A binder for the lipoyl-binding domain of glycine cleavage system H protein from Corynebacterium aurimucosum faces a mixed surface. Acidic side chains lie beside exposed hydrophobic ones, and strand edges offer backbone groups for hydrogen bonding. The structures and outcomes described here were all computed, and nothing was measured in the laboratory.

Target sequence: TVRIGITSVATDRLGEVVFAELPAVGDTVEHGETCGEVESTKSVSDLYSPVTGTVTAVNEGVHDDYAVINNDPFGEGWLFEVE

Starting minibinder, 94 residues: SVFDELERLAREIDEQIAKIRREGLTEENLQRLIELFMRYQKRLAEAKRMAGGFSEEELRRLEEAERAYERYRRVIRDFLLALYGKSPVPLEAQ

This is the structural model for those sequences.
Amino acid sequence: TVRIGITSVATDRLGEVVFAELPAVGDTVEHGETCGEVESTKSVSDLYSPVTGTVTAVNEGVHDDYAVINNDPFGEGWLFEVE
Amino acid sequence: SVFDELERLAREIDEQIAKIRREGLTEENLQRLIELFMRYQKRLAEAKRMAGGFSEEELRRLEEAERAYERYRRVIRDFLLALYGKSPVPLEAQ
Repeated sequence: TVRIGITSVATDRLGEVVFAELPAVGDTVEHGETCGEVESTKSVSDLYSPVTGTVTAVNEGVHDDYAVINNDPFGEGWLFEVE
Repeated sequence: SVFDELERLAREIDEQIAKIRREGLTEENLQRLIELFMRYQKRLAEAKRMAGGFSEEELRRLEEAERAYERYRRVIRDFLLALYGKSPVPLEAQ
């Protein structure tokens, strides 16, 4: 099981995240294909999965404060887990 | 009340959207709209945390606020795409 977050390069480029659309538990994701979307103060960006597998958990806490996605991408701002 | 603030912000957001449509989309007027939207989002999150104690009328106002939020988000998304296009965000696994 791996935990998925945005890269440090992406956090520098995005601006503050204001909304995210994440995959659902049970969805299949494929390496290099879109699996969600983030909207920031200066972009609309597709999320591309770094692995292939099944989503086993989604971080519902990001919907309380989307800024954690780029401020703490593997702490409170993780996005989803894949097996 | 949190609903009075949400409803005031919604009027400001509606006015800013109308202004953008009349005068044309710029980075400056979009950022003003996003600033209002982020305040709205913060107050909506606060209202949602309080929802367990709401009356039937307050729940109706919350539902109306959630529908407005989704409308505003979609308008802002369309404006962002118009100005900046779309870009990829790489993710990584740990």

The starting binder laid its second and third helices against the target around V18, E39 and V44. Its tail ran on as two short strands, pairing with the target backbone at D46 and Y48, then at G5 and R3.

The first variant, I34T+R73Y+V89M, was predicted to diminish binding. In the second helix, the smaller T34 hardly reached target T41. In the third, Y73 still lay against target F19 but replaced a salt bridge to E39 with a hydrogen bond. These losses may have outweighed the longer reach of M89 in the tail, which added target A10 and L14.

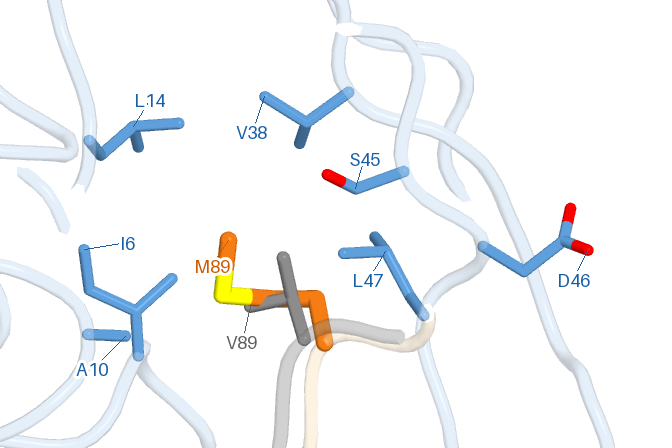
V89M is shown with the old side chain in gray, the new one in orange, and target residues including I6, A10, L14 and L47 in blue. In every panel, a dashed line is a polar contact in that particular model; the text goes by what most predictions agree on, which may be fewer bonds.

With L80H+L91H, computed binding went down sharply. Helical L80 had rested on target K42 and V44, while L91, between the tail strands, had filled a hydrophobic patch including target I4, I6, L47 and F80. Polar histidine probably suited such surroundings poorly, but the variant could not be placed reliably, so its contacts were unknown.

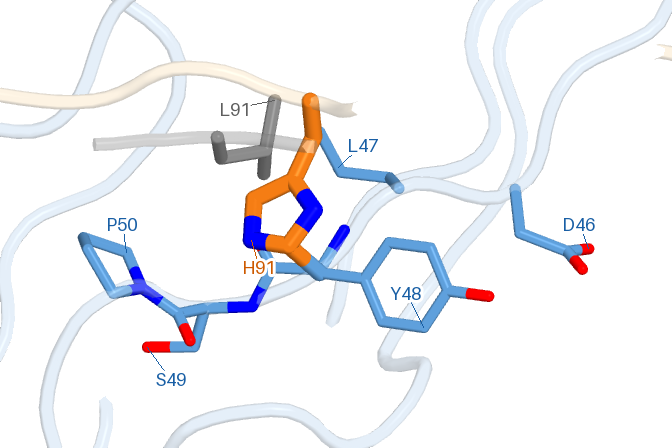
L91H is shown near target L47, Y48 and P50, with the old binder laid onto the new pose.

Q31H+Q41M made the modelled interaction weaker. Both glutamines, in the second helix, had made hydrogen bonds to the target backbone, Q31 to T41 and Q41 to V18. H31 found no lasting partner, and M41 touched target V18 without the bond. Nearby, binder M38 shifted from target E16 and V18 to T41.

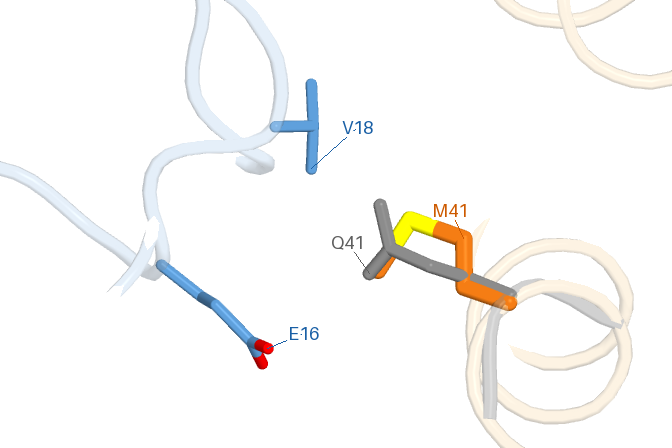
Q41M is shown beside target E16 and V18, with the old binder laid onto the new pose.

D14E+S87P+P90V was predicted to be harmful. Binder position 14 lay away from the interface. In the loop before the tail strands, P87 gave up serine's backbone pairing with target V44 and D46 for contact with S43 and a backbone bond to S45. V90 lost proline's hold on target T7 and only grazed Y48. Either tail mutation could have been responsible.

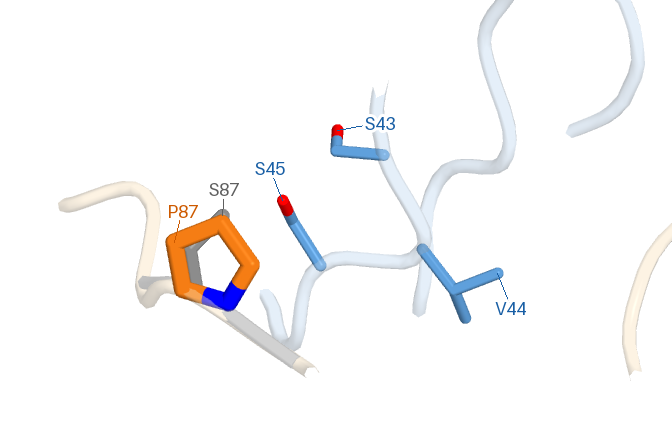
S87P is shown with target S43, V44 and S45.

I76V+D78A was predicted to be harmless, leaving binding about the same, and the starting design was kept. Neither of these third-helix positions made steady contact with the target before or after, which probably explained the indifference.

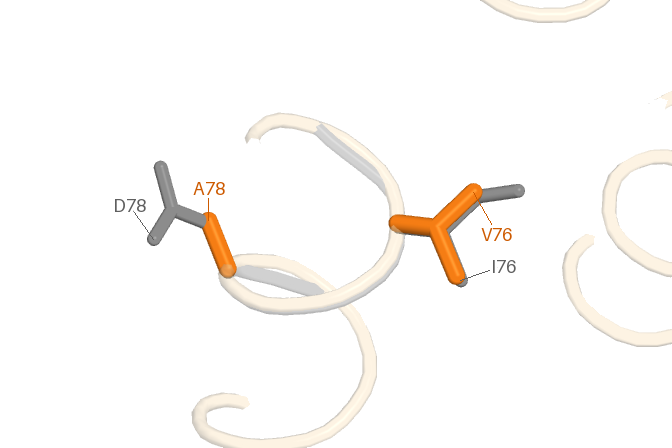
I76V and D78A are shown, with no target residue close enough to be drawn.

E15A+Q41H was predicted to boost binding and became the best design so far. H41 stayed against target Y66 but moved its hydrogen bond from the backbone of V18 to that of H63. Binder position 15, in the first helix, had no steady target contact, making histidine the likelier contributor, though the two mutations were not separated.

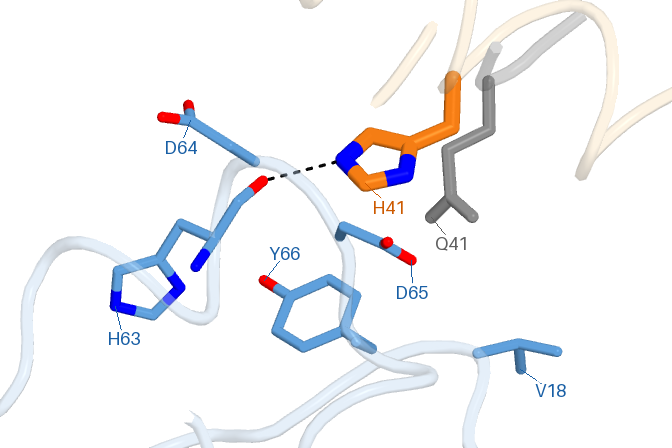
Q41H is shown with target V18, H63 and Y66.

On that background, H41R+P90Y+E92Y made the modelled interaction stronger, and all three mutations were carried forward. R41 left target H63 and Y66 to form a salt bridge with E16, bond to the backbone of V17 and lie against V18. Arginine can serve such a mixed patch because its charge sits at the end of a long, partly nonpolar chain. In the tail, Y90 rested on target Y48, where proline had touched T7 and A10. Y92 kept the backbone bond to target G5 and the contact with F74 while also covering G5, I6 and T7. Any of the three could have supplied the gain.

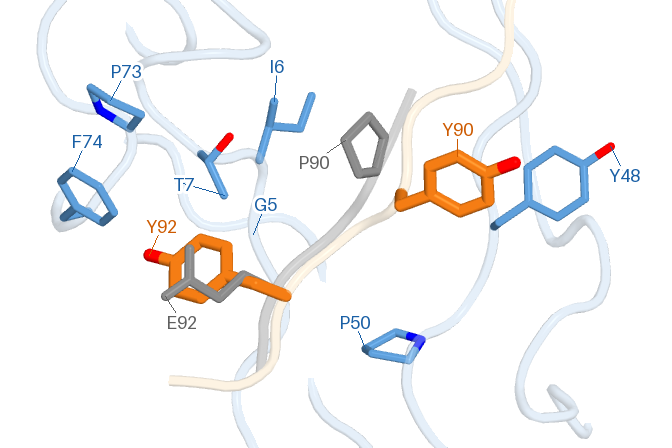
E92Y and P90Y are shown with target G5, I6, T7, Y48 and F74.

R73E+G85F+S87L was predicted to be very harmful, and the model found no dependable placement for it. Binder R73 had paired with target E39, so reversing its charge plausibly turned attraction into repulsion. The other mutations added bulk to the loop beside target V44 and removed a flexible glycine, which may have compounded the problem.

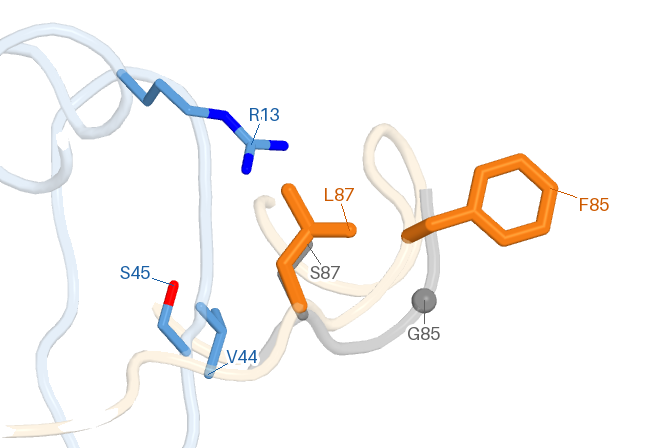
S87L and G85F are shown near target R13, V44 and S45.

Computed binding fell steeply with R41Q+L81R+Y90V. Q41 bonded to the backbone of target V18 but lacked the salt bridge to E16, and V90 scarcely reached target Y48. In the third helix, R81 stayed on target V44 and gained a salt bridge to E37, while binder R77 lost its bridges to both E37 and E39. The new arginine may have competed with one that was already well placed.

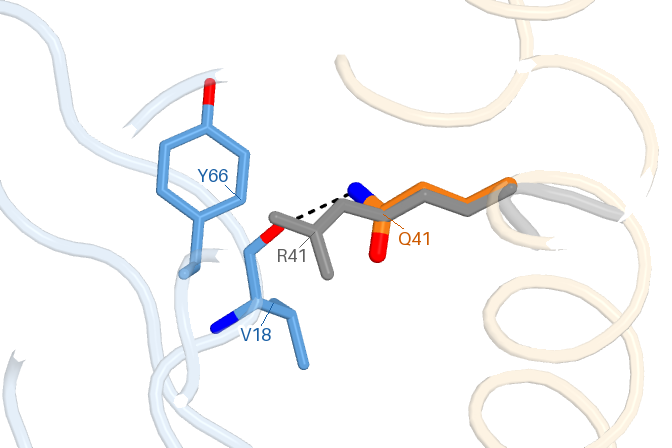
R41Q is shown with target V18 and Y66, with the old binder laid onto the new pose.

L91I+Q94F was predicted to diminish binding. I91 occupied much the same hydrophobic patch as leucine and added target S49, but lost L79 and the backbone bond to Y48. Isoleucine branches closer to the backbone, which may have spoiled the fit. At the binder's end, F94 kept the pairing with target R3 and leaned on F74, where glutamine had made a hydrogen bond to the backbone.

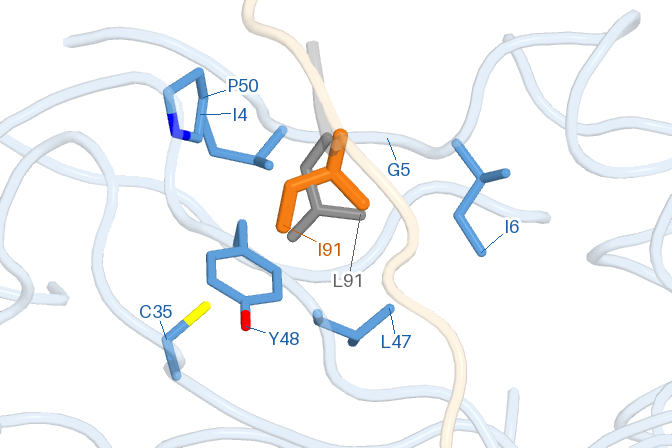
L91I is shown among target I4, I6, L47, Y48 and P50.

With L81M+S87P+Y92E, computed binding went up, giving a new best design so far. M81 covered target V44 as leucine had. P87 again exchanged pairing with target V44 and D46 for contact with S43 and a bond to S45. The restored E92 kept its backbone bond to target G5 but covered less surface than tyrosine. The contacts did not readily explain the gain. Proline may have stiffened the loop usefully, but it had also appeared in a losing variant, so it did not guarantee improvement.

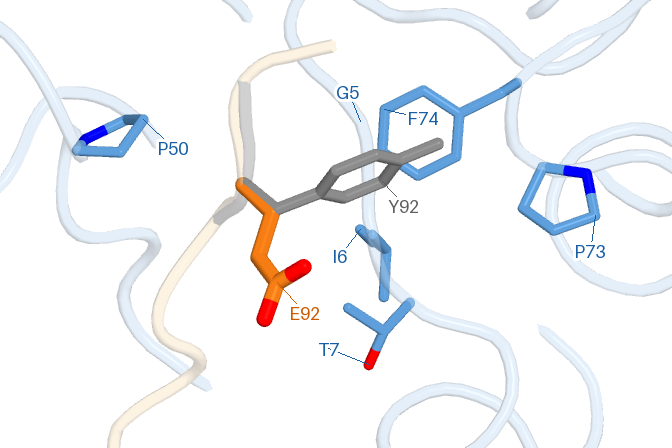
Y92E is shown with target G5, I6, T7 and F74.

The modelled interaction became much weaker with L80I+A93W+Q94D. I80 lost leucine's contact with target K42. In the second tail strand, W93 extended from target V2 to P50 and V51, and D94 kept glutamine's contacts with R3 and F74. Farther away, binder R41 lost target E16 and V18. The bulky tryptophan may have gained its local contacts at the cost of shifting the helices, although its effect was not isolated.

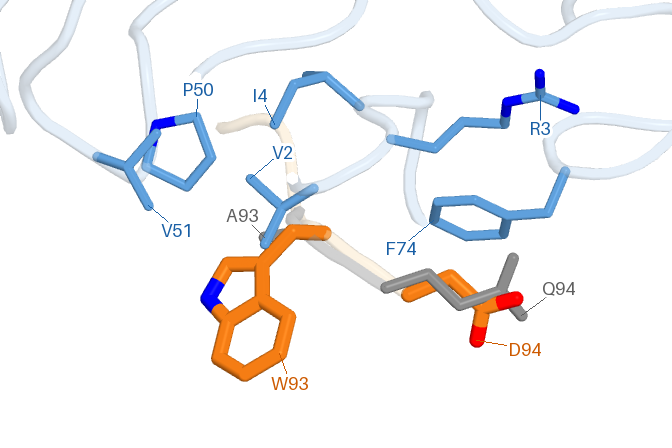
A93W and Q94D are shown with target V2, R3, P50, V51 and F74.

E35A+R41H+P87S was predicted to be harmful. Binder position 35, in the second helix, had no steady partner in either form. H41 returned to target H63 and Y66, abandoning the salt bridge to E16, while S87 recovered its backbone pairing with target V44 and D46. Binder L80 also lost target S43. The restored hydrogen bonds apparently did not make up for what was given away.

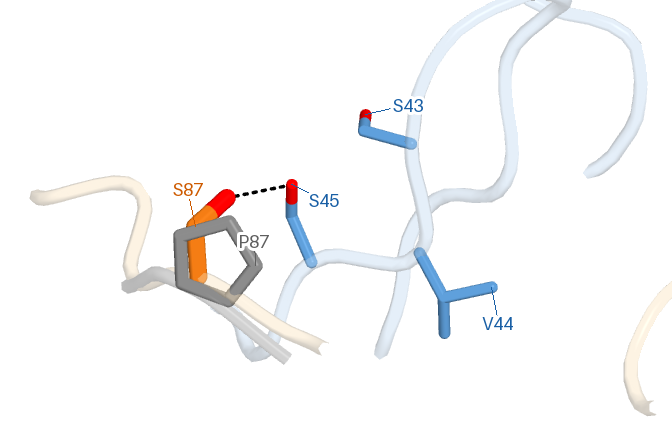
P87S is shown with target S43, V44 and S45.

R41H+P87S+Q94N also lowered computed binding. H41 and S87 behaved as in the previous variant, and the shorter N94 kept the backbone bond to target R3 but no longer reached F74. Two losses sharing the same reversions suggested that R41, P87 or both were worth keeping.

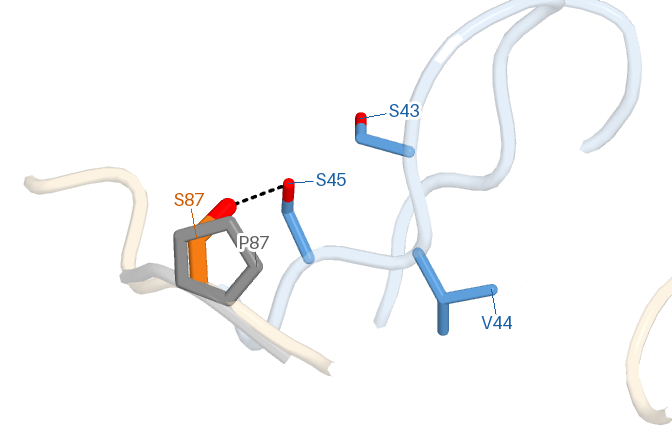
P87S is shown in this variant beside target S43, V44 and S45.

K86R+P87S+Y90V was predicted to diminish binding greatly. In the loop, R86 preserved lysine's salt bridges to target E37 and D46 but not its close packing against them. S87 paired with the target backbone again, V90 only brushed target Y48, and binder R41 lost its bridge to E16. Conserving a charge had not been enough to conserve the interface, though no single mutation could be blamed.

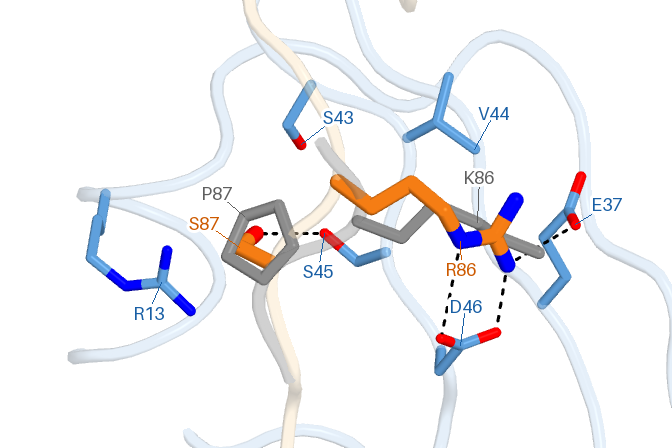
P87S and K86R are shown with target E37, S43, V44, S45 and D46.

The best design overall was the one reached with L81M+S87P+Y92E. It differed from the start by E15A+Q41R+L81M+S87P+P90Y and was predicted to bind far better, with a confidently modelled interface.

Final sequence: SVFDELERLAREIDAQIAKIRREGLTEENLQRLIELFMRYRKRLAEAKRMAGGFSEEELRRLEEAERAYERYRRVIRDFLMALYGKPPVYLEAQ

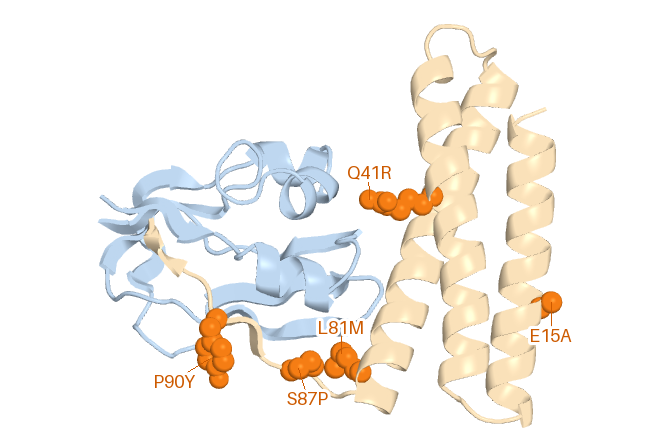
The whole final complex is shown with the target in pale blue, the binder in pale orange, and side chains that differ from the start as orange spheres.

Because mutations always came in groups, the preferences at single positions remain inferences. The predictions favored positive side chains facing the target's acids: binder R41 at E16, R73 at E39, R77 at E37 and E39, and K86 at E37 and D46. Beside these they favored nonpolar cover, with binder M38 on target V18, and L80 and M81 on V44. In the tail, they favored backbone pairing with target D46, Y48, G5 and R3, together with leucine at 91 in the hydrophobic patch, tyrosine at 90 against target Y48 and, in that company, proline at 87.

The predictions went against variants that removed the positive charge at binder position 41 or 73, added an arginine at 81, put valine at 90, or replaced L80 or L91 with histidine or isoleucine. Extra local contact from a larger side chain at 89 or 93 brought no computed benefit in variants that also lost a salt bridge elsewhere.